# Mutating a minibinder against a PilZ domain protein

Target, a PilZ domain-containing protein from an Anaerolineales bacterium: MSTQRKEPRKKLMAFTPVYDLRHKTLLGFVSDLTMKGAMVIGEKSVEVEKHFILGIEFPEAPPTMSATRIVVPARVAWCRQEEGPQNFNIGFEFTEVSAENGAVVEAVLARYQFRSVLDKSDLES

Starting binder, 88 residues: NPLAEYFKSDSTVIFYQKILIKNLKELLAEPELDEQFKRNVRNNKKAVEKLEKFLKEEKPPTKKNKKLLKEAKKLVKKLEKKIKKQEQ

Co-folded model of the target and the binder:
């Protein structure tokens, strides 16, 4: 069997709401996270290329960090409807990532990365 | 605290509740109960508690809100039992 491992970007099971800070609405919840962007599961479609100021509320940070929320400008790179009328996947690209925001994201990925999907998806692939 | 500001309709509250239940069900199906699993259980439990506080303080919950909240709390209890059983 191959020792080659898929390097899927990790599905984040930590409960992580994403807010549109300008219009004060809930956009959805982080499904996948990287240093450059996030996939968000949302209830409504969003316009591709639209820019948002996102508030992403991570559940906890390591003790060395002072904040569990970041404010990050982002652009909608894509939006795709899944099954059903209130099930959209929204791809955000962060347009600016400060060193402080980057450190928070990195710490969250190290602490709250959920690996179970990788083990379970072996059955479907 | 940010829930009141962002939860302007019952459909948004129900969406939030459905995501909580989805996460809890996926956690319940996890075969390995490592430290990351336990952290995820804790953070989702805190979200259930935050939502319960919101429903008590801001608006009378609907029957659907109450049903979904009860389901989420039941799932949290099942997860906590799973963790305790493993630690014995």
């Amino acid at each position: 069997m191959s020792t080659q491992r898929k390097e899927p970007r990790k599905k984040l099971m930590a409960f992580t709401p994403v807010y549109d800070l300008r219009h004060k609405t809930l956009l959805g919840f982080v499904s996948d996270l990287t240093m450059k962007g996030a996939m968000v599961i949302g209830e409504k479609s969003v316009e591709v290329e639209k820019h948002f100021i996102l508030g992403i509320e991570f559940p906890e940070a390591p003790p060395t960090m002072s904040a569990t929320r970041i404010v990050v400008p982002a652009r909608v790179a894509w939006c795709r409807q899944e099954e059903g009328p209130q099930n959209f996947n929204i791809g955000f690209e962060f347009t600016e990532v400060s060193a402080e925001n980057g450190a928070v994201v990195e710490a969250v990925l190290a602490r709250y990365q959920f690996r179970s999907v990788l083990d379970k998806s072996d059955l479907e692939s | 605290n940010p829930l009141a500001e962002y939860f302007k309709s019952d459909s948004t509250v129900i969406f939030y509740q459905k995501i909580l239940i989805k996460n809890l069900k996926e956690l319940l199906a996890e075969p390995e109960l490592d430290e990351q699993f336990k952290r995820n259980v804790r953070n989702n439990k805190k979200a259930v508690e935050k939502l319960e506080k919101f429903l008590k303080e801001e608006k009378p919950p609907t029957k659907k809100n109450k049903k979904l909240l009860k389901e989420a709390k039941k799932l949290v209890k099942k997860l906590e039992k799973k963790i305790k059983k493993q630690e014995q």

The site spans the target's strand residues Y19, L26 and F29, its loop residues M13 and F15, and a patch around its R111 and Y112. Binder helix 1 lies by target Y19, helix 2 crosses target F15 and F29, and helix 3 runs past target Y112 and E60.

Every structure and binding effect here is inferred by computation, not observed. Each round mutates the parent sequence, the best binder so far.

## 1. Q36E

What does an acid in place of this helix 3 amide do?

Prediction: It ranks better and becomes the parent sequence. E36 keeps the glutamine's contact with target Y112 and adds target Q113, hydrogen bonding to its backbone. Binder N43 gains a hydrogen bond to target Y112. These polar links may explain the improvement.

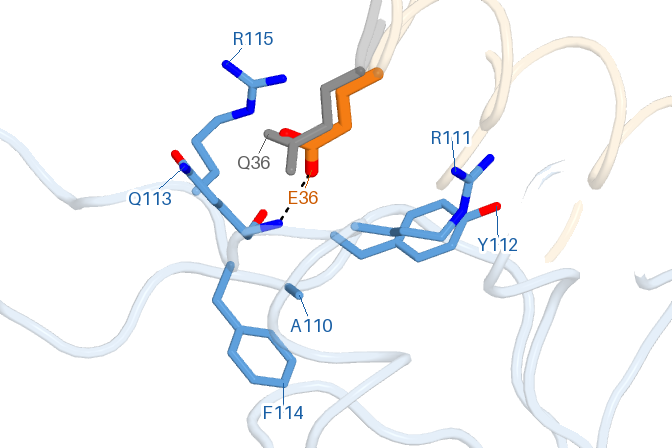
Q36E near target Y112 and Q113, with the old side chain gray, the new one orange and target residues blue. In every panel, a dashed line is a polar contact in that particular model; the text goes by what most predictions agree on, which may be fewer bonds.

## 2. F15L

Can leucine replace this helix 2 aromatic?

Prediction: The mutation ranks far worse. Binder F15 lies against target L26, G28, F29, G42 and E43, whereas the leucine variant cannot be reliably placed on the target. A broad ring probably covers this glycine-containing surface as a smaller, branched side chain cannot.

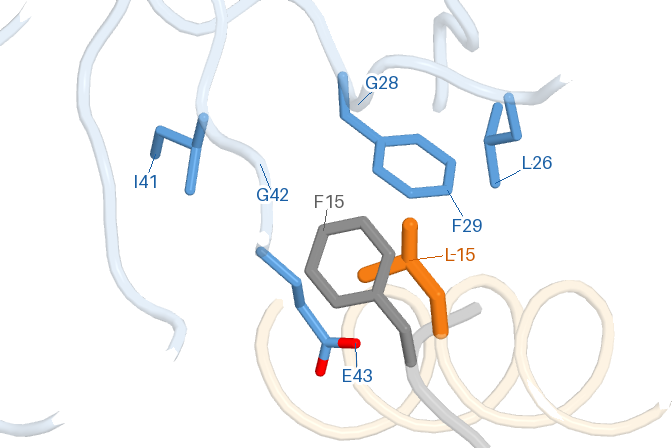
F15L with target L26, G28, F29, G42 and E43.

## 3. E26F+E30D+E36I

What follows from changing glutamates in helix 2, the next loop and helix 3?

Prediction: The combination is deleterious. F26 meets target L12 instead of skimming K11 and M13, and position 30 stays marginal. I36 retains target Y112 but loses Q113, including a hydrogen bond its side chain cannot make. Binder N40 and N43 lose their links to target Y112. That patch may matter, but no mutation is isolated.

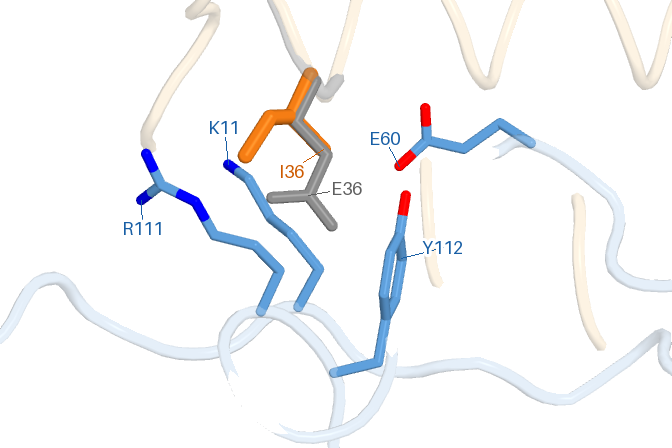
E36I near target R111 and Y112, with the old binder overlaid on the new pose.

## 4. F7H

How does histidine fare in the loop after helix 1?

Prediction: It ranks worse. F7 only grazes target Y19 and L26, while H7 rests against Y19. Binder P2 and E30 also gain contacts, but binder E36 loses its hydrogen bond to target Q113. That distant loss may contribute; the local contacts do not explain the decline.

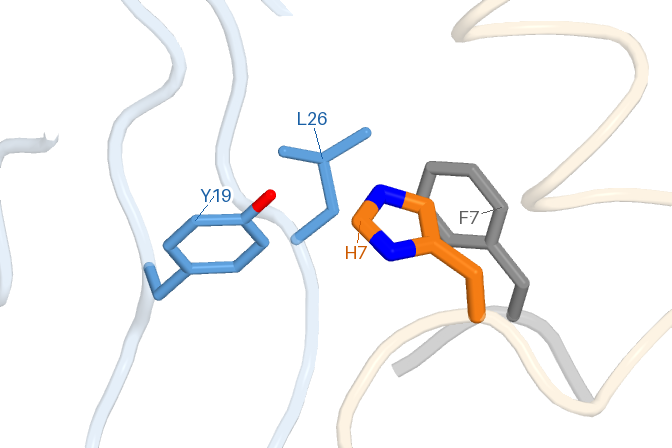
F7H beside target Y19 and L26.

## 5. I19H

What if this helix 2 isoleucine becomes a polar ring?

Prediction: The change is beneficial and is carried forward. Both side chains contact target F15 and F29. Elsewhere, binder E26 reaches target M13 and binder K46 forms a salt bridge with target E60. Histidine may suit its aromatic neighbours, though unchanged partners leave the cause uncertain.

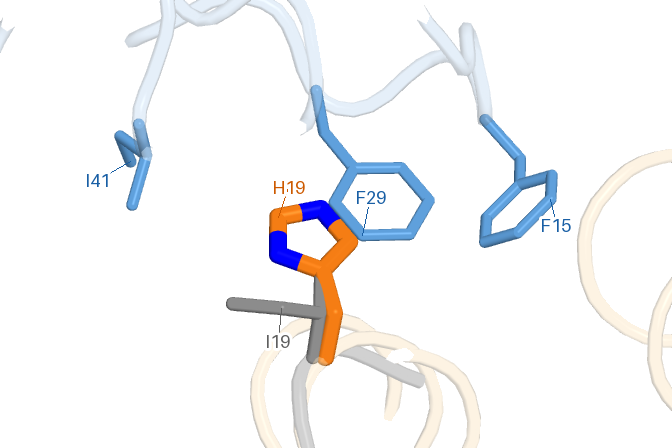
I19H with target F15, F29 and I41.

## 6. E30D

Does shortening this loop acid matter?

Prediction: The effect is neutral, so E30 stays. D30 trades a glancing contact with target K10 for salt bridges to target R5 and R9. Such pairs may be worth little when exposed to water.

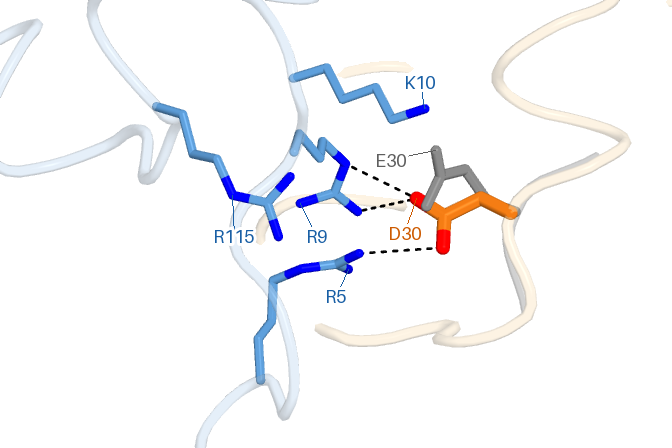
E30D among target R5, R9, K10 and R115.

## 7. E36K

What does charge reversal do at this helix 3 position?

Prediction: The ranking holds, and E36 is retained. Contact shifts from target Y112 to R111. Binder E30 and F37 reach target F114, while binder R42 loses its salt bridge to target E60. Gains may offset losses, and negative charge at 36 appears dispensable.

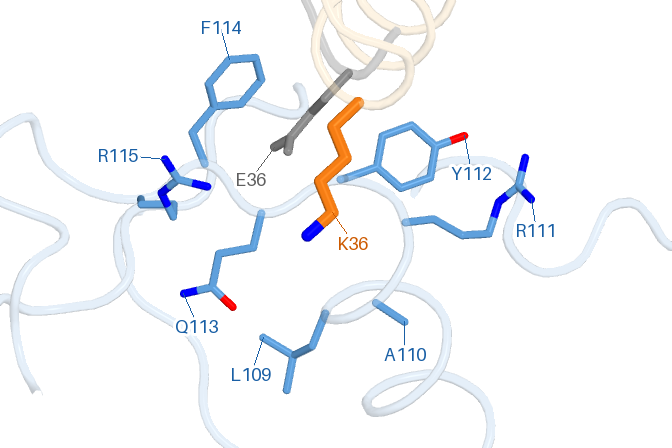
E36K near target R111, Y112 and F114.

## 8. H19R

How does arginine compare with histidine in helix 2?

Prediction: The two rank about equally, and H19 remains. R19 also lies against target F15 and F29, though binder N40 loses target M13. Both side chains carry flat, nitrogen-containing groups, which may suit these rings better than isoleucine does.

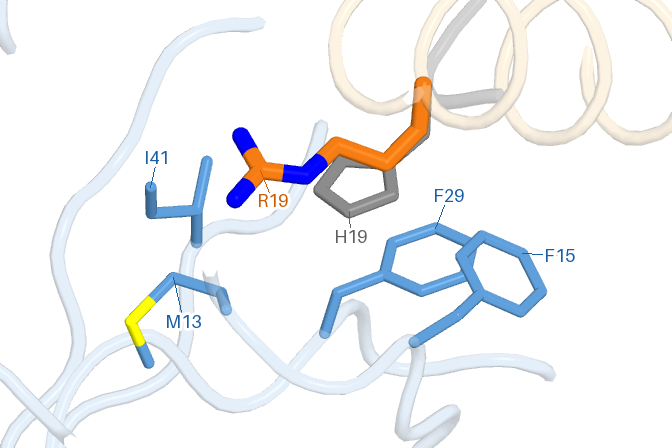
H19R with target M13, F15 and F29.

## 9. E26D

What happens with a shorter acid in helix 2?

Prediction: It is neutral and is not adopted. Like glutamate, D26 pairs with target K11 and contacts target M13, so the extra methylene seems unnecessary.

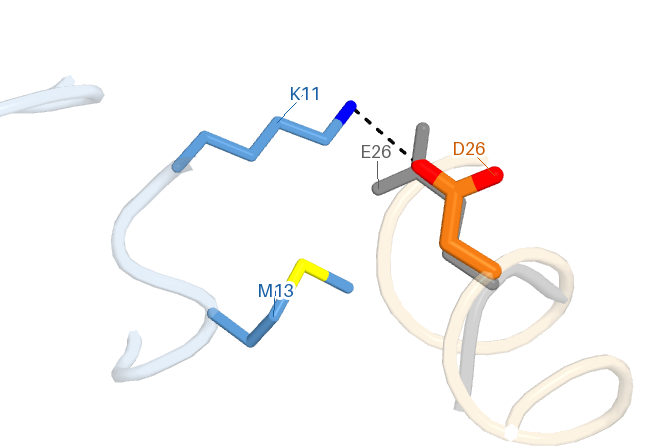
E26D beside target K11 and M13.

## 10. K22R+E26G+K53R

What comes of removing that acid and changing lysines in helices 2 and 3?

Prediction: Little changes in rank, and the parent sequence stands. Position 22 leaves the like charge of target K11 and brushes target I41. G26 gives up the K11 salt bridge and only skims target M13, while position 53 has no consistent partner either way. Reduced repulsion might balance lost attraction.

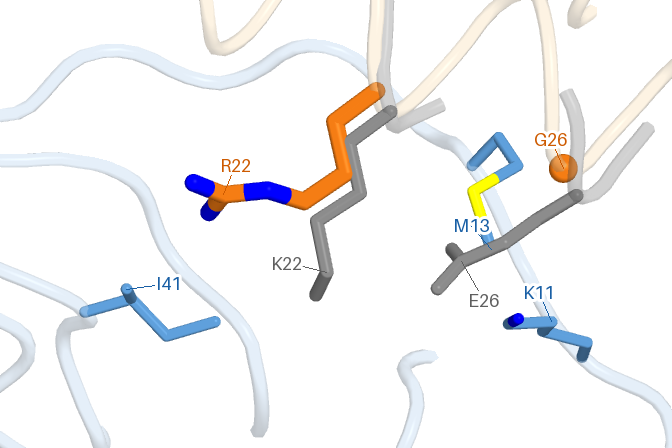
E26G and K22R with target K11, M13 and I41.

## 11. N40Q

What does lengthening this helix 3 amide do?

Prediction: The result is neutral, leaving N40 in place. Q40 keeps target M13, Y112 and the A14 backbone hydrogen bond, and adds one to the backbone of target L12. The longer side chain's flexibility may cancel that gain.

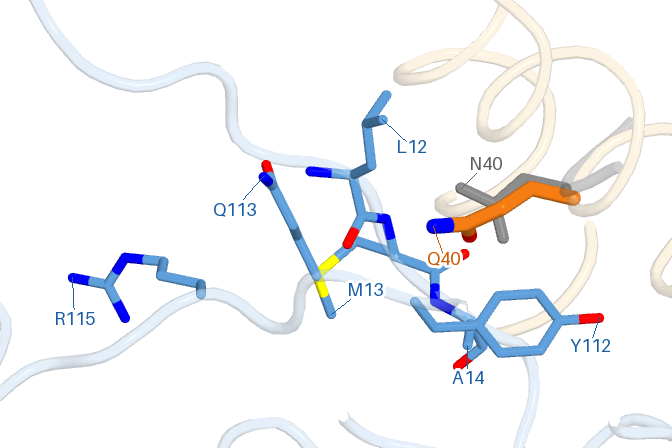
Residue change N40Q near target L12, M13, A14 and Y112.

## 12. F7L+T12D+N23L

How does a loop mutation fare alongside two in helix 2?

Prediction: The set ranks better and forms the new parent sequence. L7 settles against target L26, from which D12 largely withdraws. L23 exchanges asparagine's hydrogen bond to the target M13 backbone for nonpolar contact spanning target M13 and F15. Binder N43 and N44 gain backbone hydrogen bonds to target E60 and F15, respectively, while binder K46 loses its salt bridge. Better hydrophobic fit is plausible, but no single mutation can be credited.

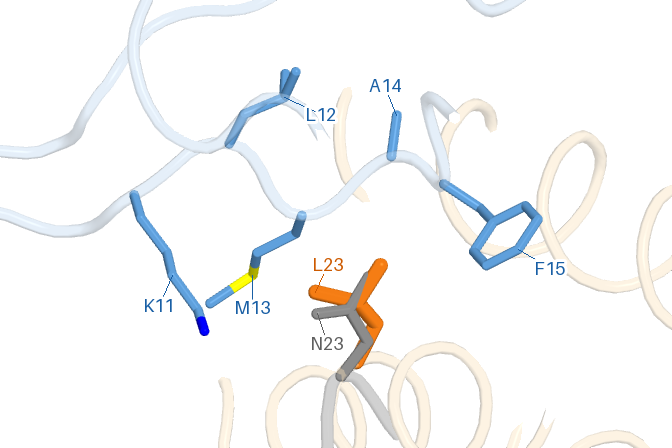
N23L with target M13, A14 and F15.

## 13. L23Y

What does a larger aromatic do at this helix 2 position?

Prediction: It is deleterious. Y23 keeps target M13 and F15, adds A14 and hydrogen bonds to the target V30 backbone. However, binder L27, E30 and N44 all lose interactions with target M13, suggesting that the ring disrupts its neighbours' fit.

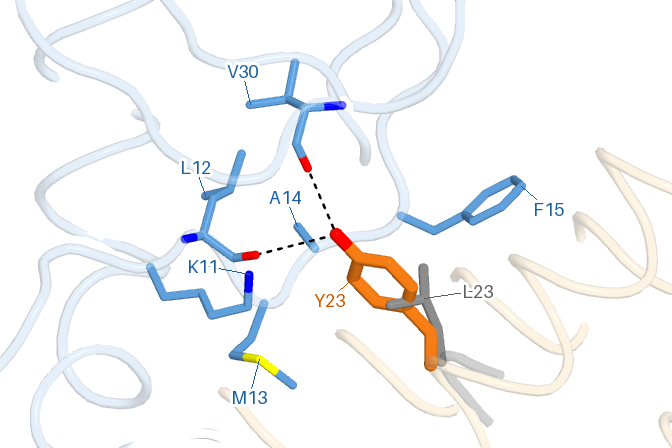
L23Y among target M13, A14, F15 and V30.

## 14. L20G

What if this helix 2 side chain is removed?

Prediction: The design ranks about the same, and L20 is kept. G20 scarcely reaches target F15, which leucine contacts, and binder N43 loses target E60. Other binder residues around target F15 may provide enough cover.

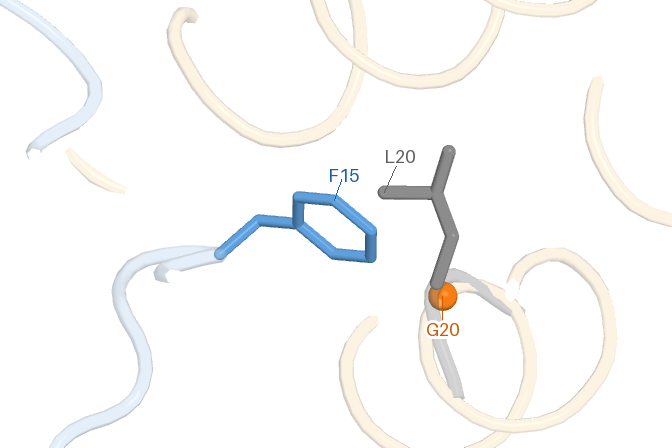
L20G beside target F15.

## 15. L3E

How is a charge in helix 1 received?

Prediction: It is neutral and is not carried forward. Both side chains only brush target Y19, suggesting a peripheral position. Binder N43 and K50 lose their links to target E60 and E57, respectively, without evident cost.

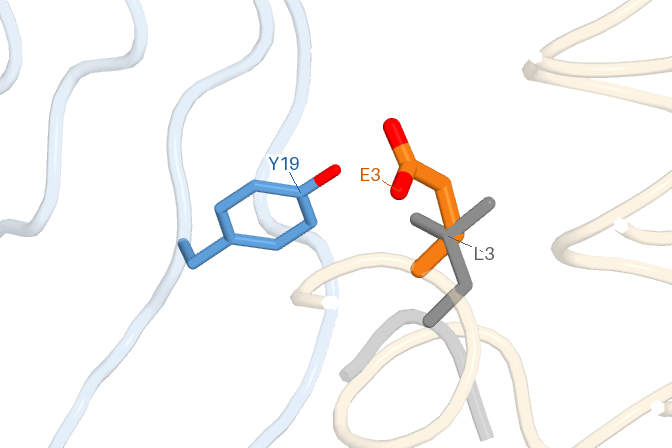
L3E near target Y19.

## 16. E26F

What does this helix 2 mutation do alone?

Prediction: The rank is essentially unchanged, so E26 stays. F26 exchanges the salt bridge to target K11 for contact with target M13, which binder E30 loses. Position 26 seems permissive, making it a less likely cause of the decline in round 3, although the parent sequence differs.

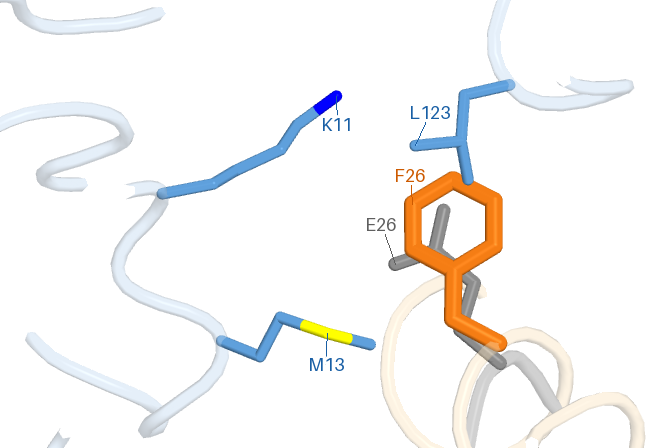
E26F with target K11, M13 and L123.

## 17. K50H

Can histidine stand in for this helix 3 lysine?

Prediction: The swap is neutral, and the parent sequence keeps K50. Its salt bridge to target E57 disappears, and H50 finds no lasting partner. This ion pair apparently contributes little.

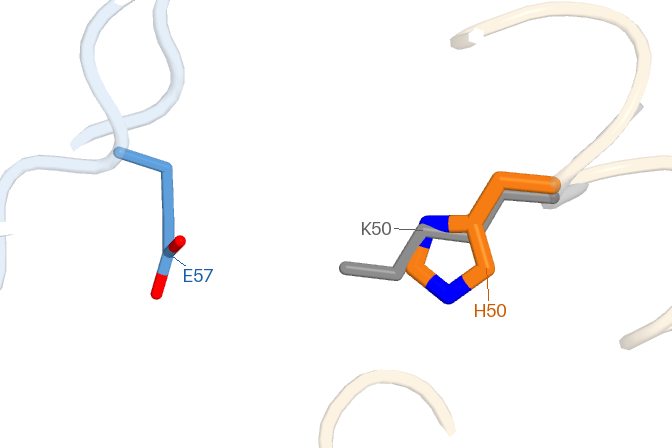
K50H near target E57.

## What this target wants

The best design carries F7L+T12D+I19H+N23L+Q36E. It ranks far better than the start, with a confidently predicted interface.

Final binder: NPLAEYLKSDSDVIFYQKHLIKLLKELLAEPELDEEFKRNVRNNKKAVEKLEKFLKEEKPPTKKNKKLLKEAKKLVKKLEKKIKKQEQ

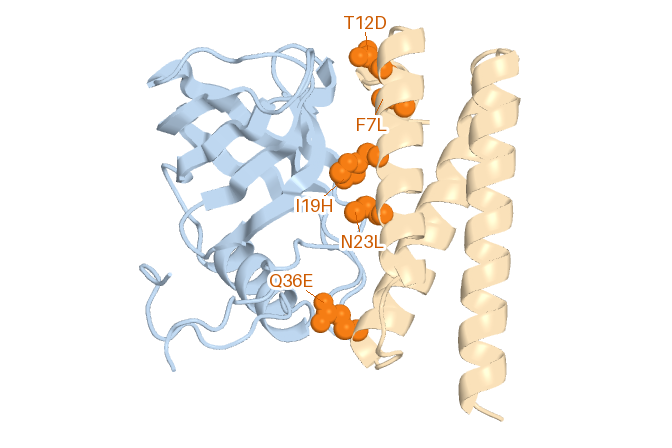
The final complex, with the target pale blue, the binder pale orange and side chains that differ from the start as orange spheres.

The predictions favor a largely nonpolar core on helix 2. Keep the aromatic ring of binder F15 over target L26, G28 and F29, with histidine or arginine at 19 against target F15 and F29. Leucine at 23 meets target M13 and F15, and leucine at 7 meets target L26, though both improve the ranking only as tested together with D12.

On helix 3, the models favor glutamate at 36 near target Y112 and Q113, with lysine a comparable alternative. Amides at 40, 43 and 44 supply contacts and hydrogen bonds around the target's loops, though only 40 is varied. Positions 3, 20, 26, 30 and 50 tolerate the substitutions tried singly, and peripheral salt bridges appear to add little.

The predictions argue most strongly against leucine at 15, and also against tyrosine at 23, histidine at 7 and the combination E26F+E30D+E36I.